Target, the YqcC-like domain-containing protein from Vibrionaceae: MSKHEKTGALILALKEAMEKHGHWEKEPPSAQALASVEPFAVDTLSCAQWLQWIFIPKMAFLVEHQQPLPTSFAISPYIEEAMKGLDGHSDITRASQDLDTLFTP

Starting nanobody binder (both chains numbered sequentially): DVQLVESGGGLVQAGGSLRLSCAASGFQFGIYDWYWGRQAPGKGREWVSGIRWFGVLKAYAKSVKGRFTISRDNAKNTLYLQMNNLKPEDTALYYCARRNQDGTGKPYWGQGTQVTVSS

The predicted pose of the binder on its target:
Amino acid sequence: MSKHEKTGALILALKEAMEKHGHWEKEPPSAQALASVEPFAVDTLSCAQWLQWIFIPKMAFLVEHQQPLPTSFAISPYIEEAMKGLDGHSDITRASQDLDTLFTP
Amino acid sequence: DVQLVESGGGLVQAGGSLRLSCAASGFQFGIYDWYWGRQAPGKGREWVSGIRWFGVLKAYAKSVKGRFTISRDNAKNTLYLQMNNLKPEDTALYYCARRNQDGTGKPYWGQGTQVTVSS
């Protein structure tokens, strides 16, 4: 499978884990919250909100339109800490670790 | 290399207008979120406006909403800030920035263009 195809599958798995455990909102955050310049939008969004409204839509767009993917990133340390104690923590952390592995230099 | 070059600043009287530009090179412009920030003398950096990579979702700081308009021209690799009804408190170094693709890192900032609004 191409890196784009692998990424698409892992993004879908992450989304499904979030939906399964109730971490998928119907109403978006404000436009101002979504426009944060901070890493992970940590000043305006929860971890689940950042994943749902920033990270997943962006990665899905890059995959669908065959756009260049990021060279590398790591999201699982943030998710592991920020979602500690929430339903689905282990499933969501594992799905994010699979993404980190694919995007390790 | 990633380069962001702002232009269009200058001296303007209160109530006037300016249009800032940010020319980008070294990467695909259209797949990034874009921002304007400003820094007045002796103050910290202030977020001014942002535009999402799909171009429809725009956001503004309360102090500029209704007066400033962010836009982008993906064909020209250029970000714009139209500033109307300028006030002395808008005096600042204005700089553009982009978020990296995944949103996990610090933004890339330009060098800035000075806007001075006289009363």

All structures and binding outcomes described here were predicted by computation, and none was measured in an experiment.

## Variant 1: R99->F

The swap R99->F, in the binder's CDR3, was predicted to weaken binding greatly relative to the starting design, which served as the first reference. The arginine had donated hydrogen bonds to the backbone of target L34 and S36. With phenylalanine, the nanobody could not be placed reliably on the target. A phenyl ring has no donors to offer backbone carbonyls, which probably accounted for the loss.

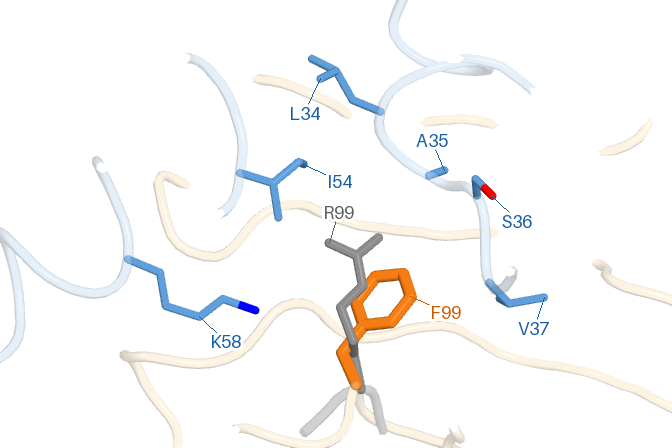
R99->F near target L34, S36 and I54, with the old side chain in gray, the new one in orange and target residues in blue. The close-ups each come from a single predicted structure, whose polar contacts are dashed; only those that persist from model to model count as bonds in the text.

## Variant 2: W34->M

Predicted binding was improved by W34->M in CDR1, and this variant became the reference. Neither tryptophan nor methionine made steady contact with the target, although binder D102 in CDR3 gained packing against target P70. The smaller, more flexible side chain may have let the binding loops settle differently, but no direct contact at the swapped position explained the gain.

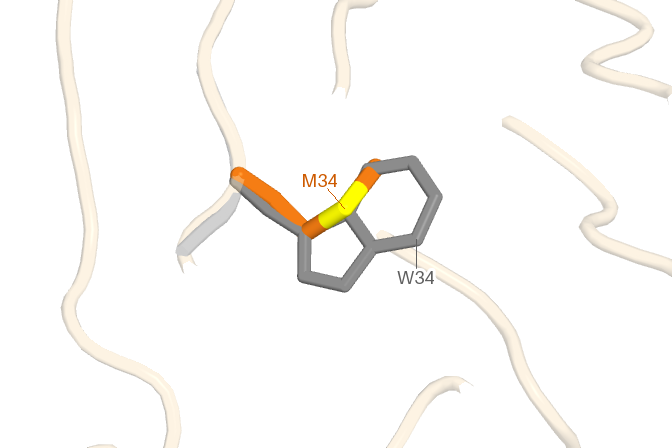
W34->M in the binder, with no target residue near enough to be drawn.

## Variant 3: Y35->Q

With Y35->Q in CDR1, the nanobody was predicted to bind far more weakly than the reference. The tyrosine had lain against target A35, S36 and V37 and formed a hydrogen bond to the S36 backbone. The glutamine variant gave no dependable complex. Glutamine can form hydrogen bonds too, but it likely lacked the reach and broad ring surface needed to cover this stretch of the target.

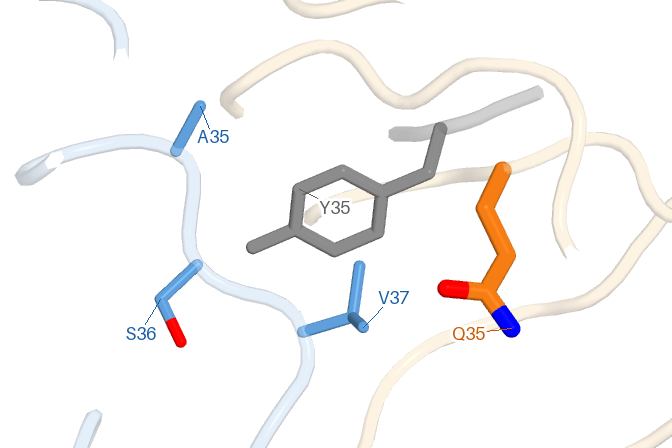
Y35->Q beside target A35, S36 and V37.

## Variant 4: T104->D

T104->D, in CDR3, was predicted to diminish binding sharply. The threonine had nestled against the aromatic rings of target F40 and W50, whereas aspartate left the binding arrangement uncertain. The swap removed a methyl group and introduced a carboxylate, and the cost of stripping water from that charge in a largely nonpolar site was a plausible cause.

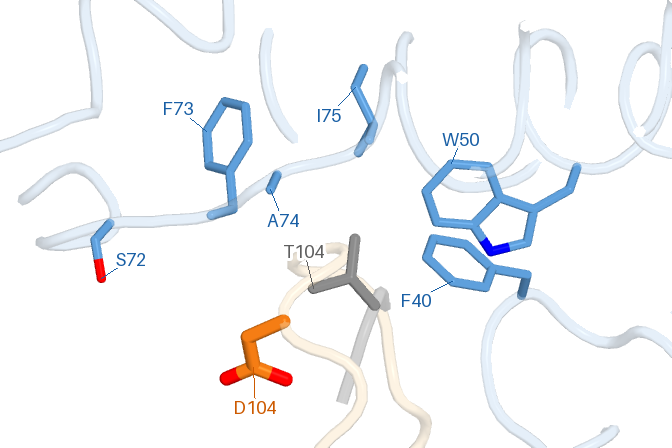
T104->D among target residues including F40, W50 and F73.

## Variant 5: G103->D

The CDR3 variant G103->D was far inferior to the reference by the score. The glycine had joined target F40 through a backbone-to-backbone hydrogen bond, and no convincing complex emerged once it was replaced. Such a bond requires the two main chains to come close. An aspartate side chain may have blocked that approach or disfavored a loop shape that glycine adopts easily.

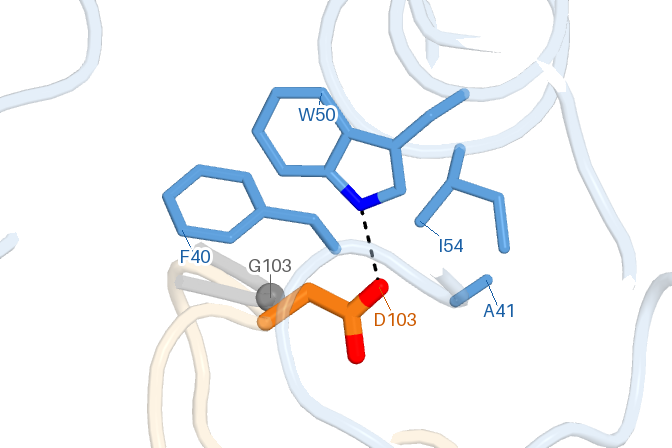
G103->D with target F40, A41, W50 and I54.

## Variant 6: Y35->L

Predicted binding was much reduced by Y35->L in CDR1. Leucine still touched target V37, but it lost the tyrosine's packing against target A35 and S36 and its hydrogen bond to the S36 backbone. A new contact between binder K106 and target P39 did not make up the difference. Together with the glutamine variant, this suggested that neither polarity nor hydrophobicity alone was enough where tyrosine supplied both a ring and a hydroxyl.

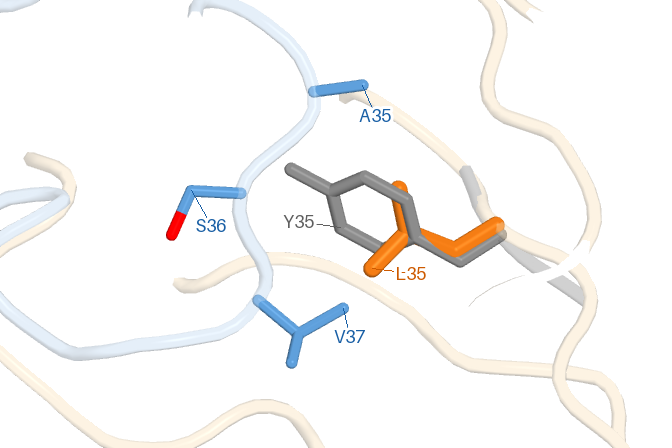
Y35->L next to target A35, S36 and V37.

## Variant 7: T104->L

The swap T104->L in CDR3 was predicted to weaken binding severely. Threonine's contacts with target F40 and W50 gave way to a model too uncertain to interpret. Leucine normally suits aromatic neighbors, so charge could not be the only way to upset this position. The site seemed to depend on threonine's compact, beta-branched shape, and possibly on its hydroxyl.

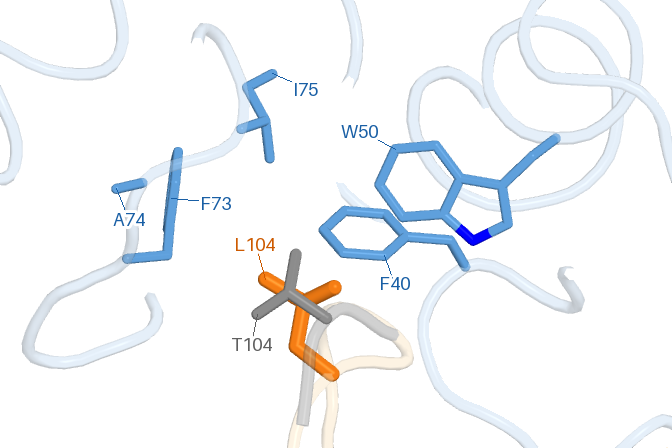
T104->L with target F40, W50, F73, A74 and I75.

## Variant 8: T104->E

A nanobody carrying T104->E in CDR3 was predicted to bind much more weakly. No reliable placement was found for it, where the threonine had rested on target F40 and W50. Glutamate combines the charge of aspartate with greater length. All three replacements were consistent with a snug aromatic site that favored a small, uncharged side chain.

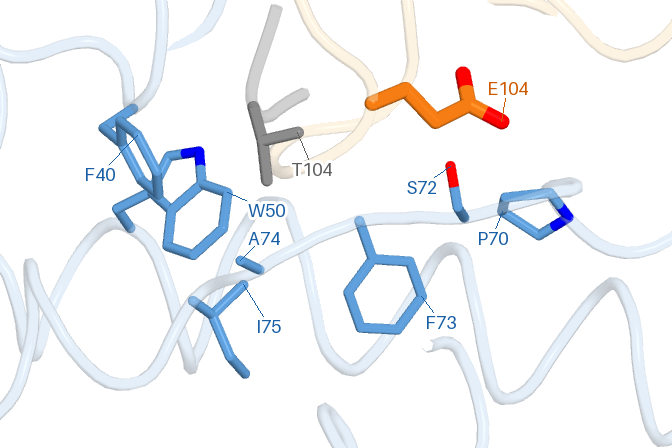
T104->E laid onto the reference's pose, near target F40, W50, P70 and F73.

## Variant 9: R52->F

R52->F, in CDR2, was predicted to diminish binding greatly. The arginine had only grazed target L34, W53 and I54, yet the phenylalanine variant had no well-defined binding mode. Those light contacts did not explain so large a loss. The arginine may have contributed through its charge or by supporting neighboring binder residues.

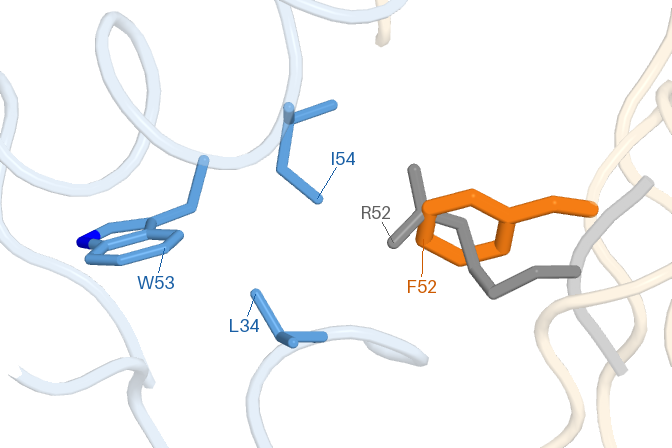
R52->F near target L34, W53 and I54.

## Variant 10: R52->K

By the score, R52->K in CDR2 was far inferior to the reference. Arginine's marginal contact with target L34, W53 and I54 again offered little explanation, and the lysine variant could not be positioned with confidence. Since lysine kept the positive charge, charge alone appeared insufficient. The reach or the flat, hydrogen-bonding guanidinium group of arginine may have mattered, as both replacements lacked them.

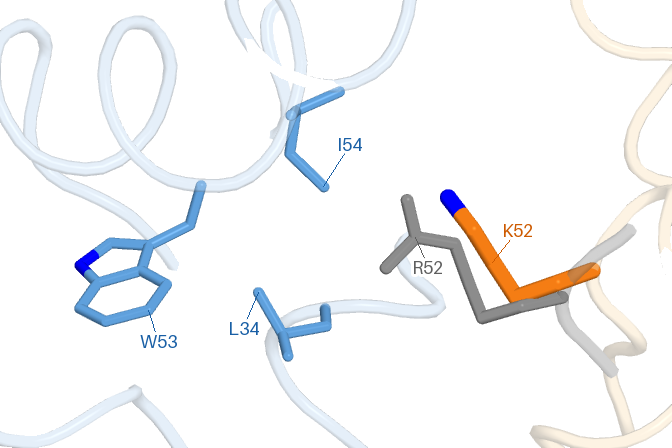
R52->K alongside target L34, W53 and I54.

## Variant 11: R99->Y

Predicted binding was sharply reduced with R99->Y in CDR3. In place of arginine's hydrogen bonds to the backbone of target L34 and S36, there was no trustworthy interface to inspect. Unlike phenylalanine, tyrosine has a donor, but one hydroxyl on a rigid ring probably could not bridge separate backbone carbonyls as a guanidinium group on a flexible chain can.

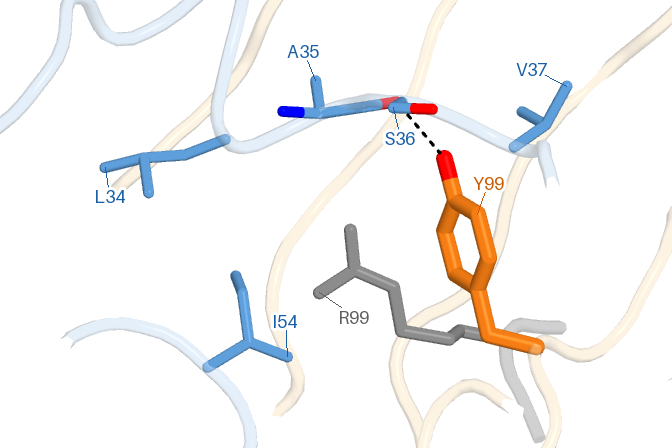
R99->Y with target L34, A35, S36, V37 and I54.

## Variant 12: Q101->W

The CDR3 swap Q101->W was predicted to weaken binding by a wide margin. The glutamine had fitted against target L62 and P70 while hydrogen bonding to the backbone of target P68. Tryptophan yielded no settled complex. Although leucine and proline are reasonable partners for an indole ring, the ring was probably too large for a space occupied by a slender amide side chain.

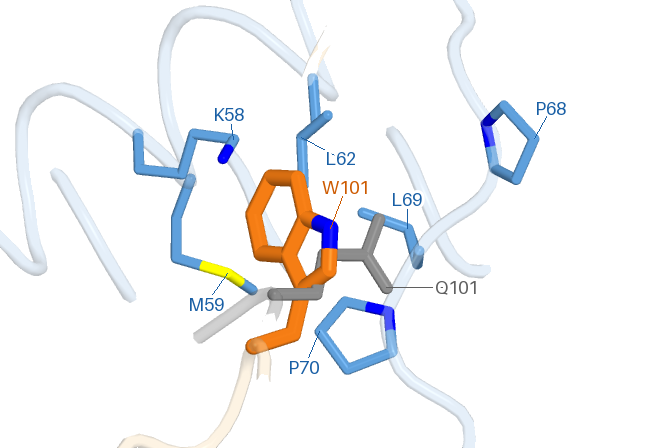
Q101->W laid onto the reference's pose, with target residues including K58, L62, P68 and P70.

## Variant 13: Q28->T

Q28->T, in CDR1, was predicted to boost binding, and it joined W34->M in the new reference. The glutamine had formed a hydrogen bond with target Q67, whereas threonine only brushed target Q67 and P68. The contacts therefore did not explain the improvement. One possibility was that the hydrogen bond had been worth little once competition with water and the cost of fixing a long side chain were counted.

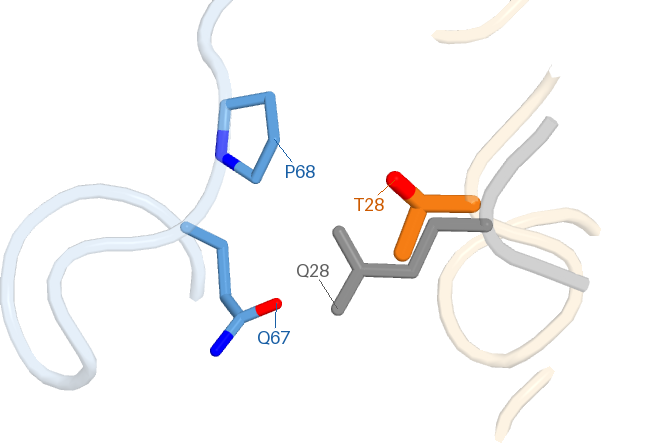
Q28->T beside target Q67 and P68.

## Variant 14: I31->W

With I31->W in CDR1, the design was predicted to bind far more weakly than the new reference. The isoleucine had packed against target L62 and Q67, and its backbone had made a hydrogen bond to target K58. The tryptophan variant could not be seated reliably. Its bulk may have pushed CDR1 away from the target, disturbing the packing and the backbone bond together.

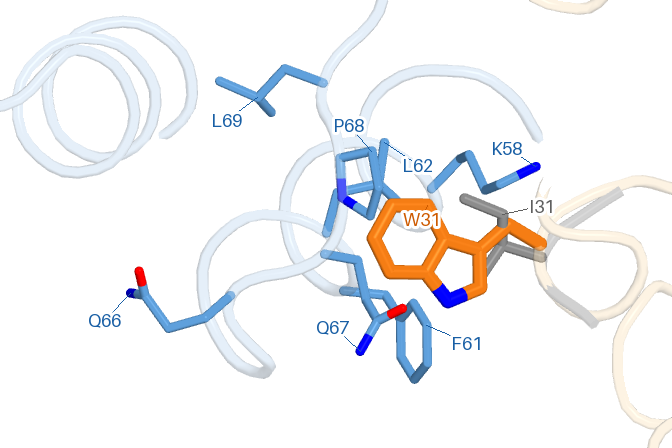
I31->W laid onto the reference's pose, near target K58, F61, L62 and Q67.

## Variant 15: K58->W

The swap K58->W, in the binder's CDR2, left predicted binding greatly reduced. This lysine had made only glancing contact with target A31, and the tryptophan variant produced no credible bound structure. So slight a contact did not account for the outcome. An indirect effect of the lost charge or the added bulk on CDR2 was possible.

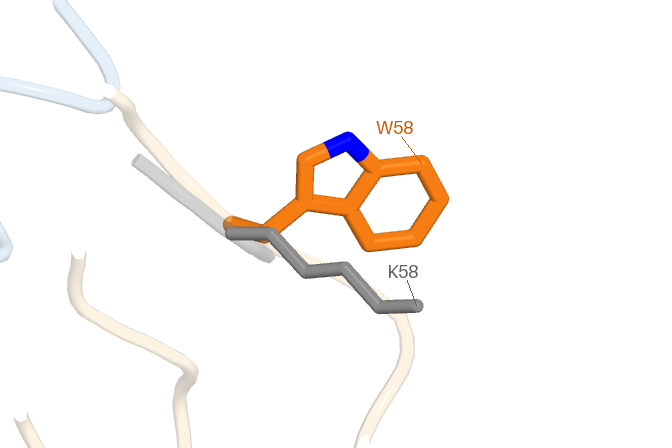
Binder K58->W, with no target residue close enough to be shown.

## Variant 16: I31->P

I31->P in CDR1 was markedly inferior by the score, falling far below the reference. Isoleucine had provided packing against target L62 and Q67 and a main-chain hydrogen bond to target K58, while proline left the complex unresolved. Excess size was an unlikely cause here. Proline's ring restricts the backbone, and it may have bent CDR1 out of the shape that made these contacts.

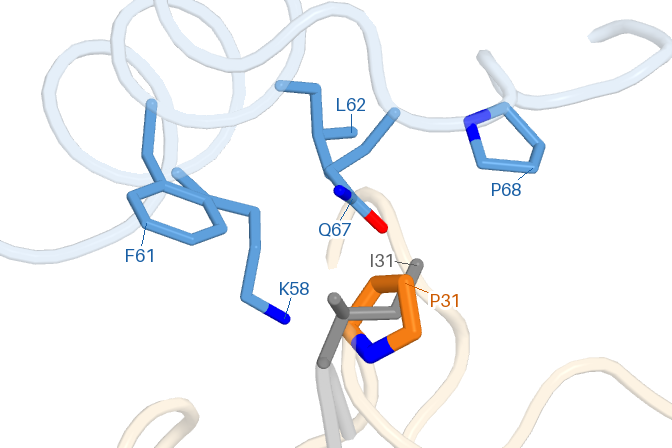
I31->P with target K58, F61, L62, Q67 and P68.

## Variant 17: I31->T

The CDR1 swap I31->T was predicted to strengthen binding, and it was carried forward with W34->M and Q28->T as the reference. Threonine kept the backbone hydrogen bond to target K58 and the packing against target L62 and Q67, and it added contact with target F61. Being beta-branched like isoleucine but smaller, it probably preserved the loop's shape without tryptophan's bulk or proline's constraint.

CDR3 contacts shifted too, and may have contributed. Binder Q101 traded its backbone hydrogen bond to target K58 for a side-chain one, gained packing against that lysine and lost its bond to the target P68 backbone. Binder P107 regained a contact with target V37 seen in the starting design.

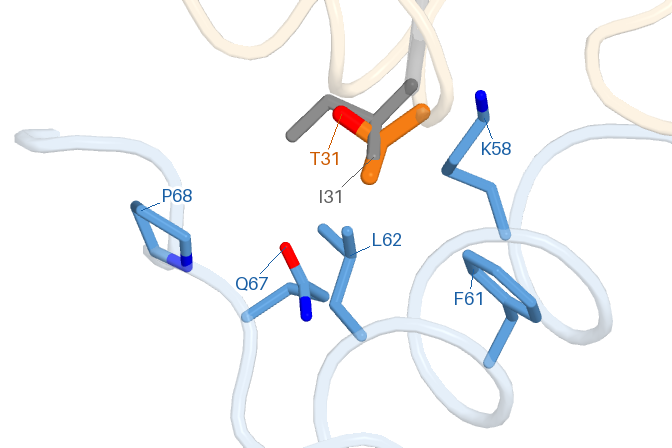
I31->T among target K58, F61, L62, Q67 and P68.

## Variant 18: D33->L

D33->L, in CDR1, was predicted to diminish binding drastically. The aspartate had formed a salt bridge with target K58, and with leucine no reliable interface was modelled. Leucine has a similar branched outline but no charge. It likely deprived the target lysine of its counter-charge in a spot closely surrounded by binder residues.

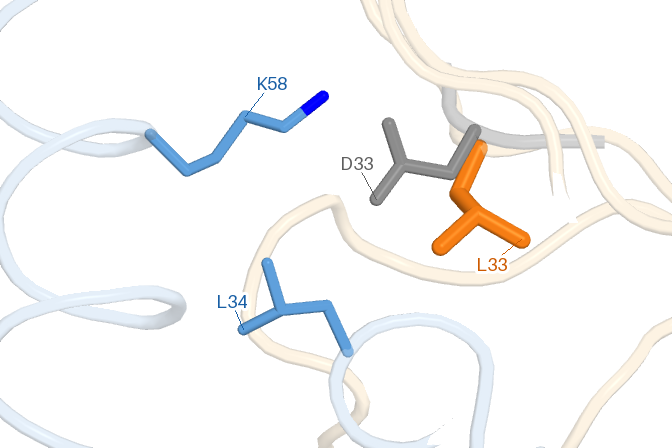
D33->L laid onto the reference's pose, with target L34 and K58.

## Variant 19: R99->H

The variant with R99->H in CDR3 was predicted to bind much more weakly. In the reference, the arginine hydrogen bonded to the backbone of target L34 and S36 and also lay against target I54. Histidine gave no clear binding mode. It can donate hydrogen bonds, but it is short and mostly uncharged at neutral pH, so, like phenylalanine and tyrosine, it probably could not reproduce arginine's reach and spread of donors.

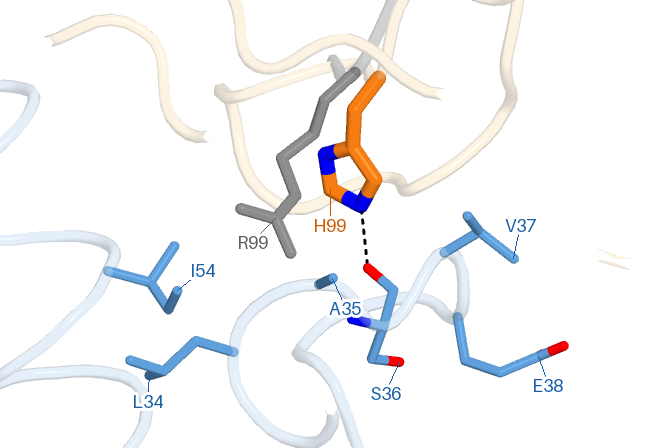
R99->H near target residues including L34, S36 and I54.

## The final design

The best design overall combined Q28->T + I31->T + W34->M, all in CDR1. It was far superior to the starting nanobody by the score, and its interface was predicted with confidence.

Final sequence: DVQLVESGGGLVQAGGSLRLSCAASGFTFGTYDMYWGRQAPGKGREWVSGIRWFGVLKAYAKSVKGRFTISRDNAKNTLYLQMNNLKPEDTALYYCARRNQDGTGKPYWGQGTQVTVSS

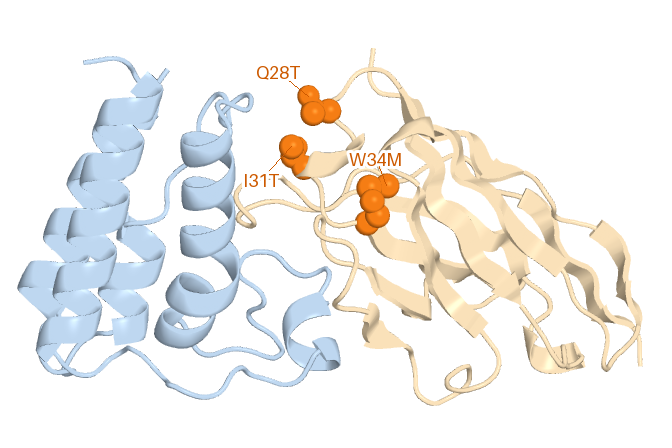
The whole final complex, with the target in pale blue, the binder in pale orange and the side chains that differ from the start as orange spheres.

## What this target wants from a binder

Along target L34 to V37, the predictions favored side chains that could hydrogen bond to the backbone while also packing. Binder R99 bonded to target L34 and S36, and binder Y35 bonded to target S36 while covering A35 and V37. Aromatic residues and histidine could not stand in for that arginine, nor glutamine or leucine for the tyrosine. Binder W47, L57, A59, K106 and P107 added packing in and around this stretch but were not varied.

At target F40 and W50, the predictions favored small, neutral CDR3 residues: binder G103 for the backbone pairing and T104 for a close fit against the rings. Neighboring binder D102, also untested, lay against target F55, P70 and F73.

Around target K58, F61 and L62, the favored arrangement was an acid at binder position 33 for the salt bridge, a compact threonine at 31 and a slender glutamine at 101, with further packing from binder W53. Among binder positions with little or no target contact, the predictions preferred threonine at 28 and methionine at 34, and favored keeping R52 and K58.

The swaps to avoid, by these predictions, were tryptophan at binder 31, 58 or 101, proline at 31, acids at 103 or 104, leucine at 104, and those that removed the polar anchors at 33, 35 and 99. Sparse contact with the target did not mean that a position could be changed freely.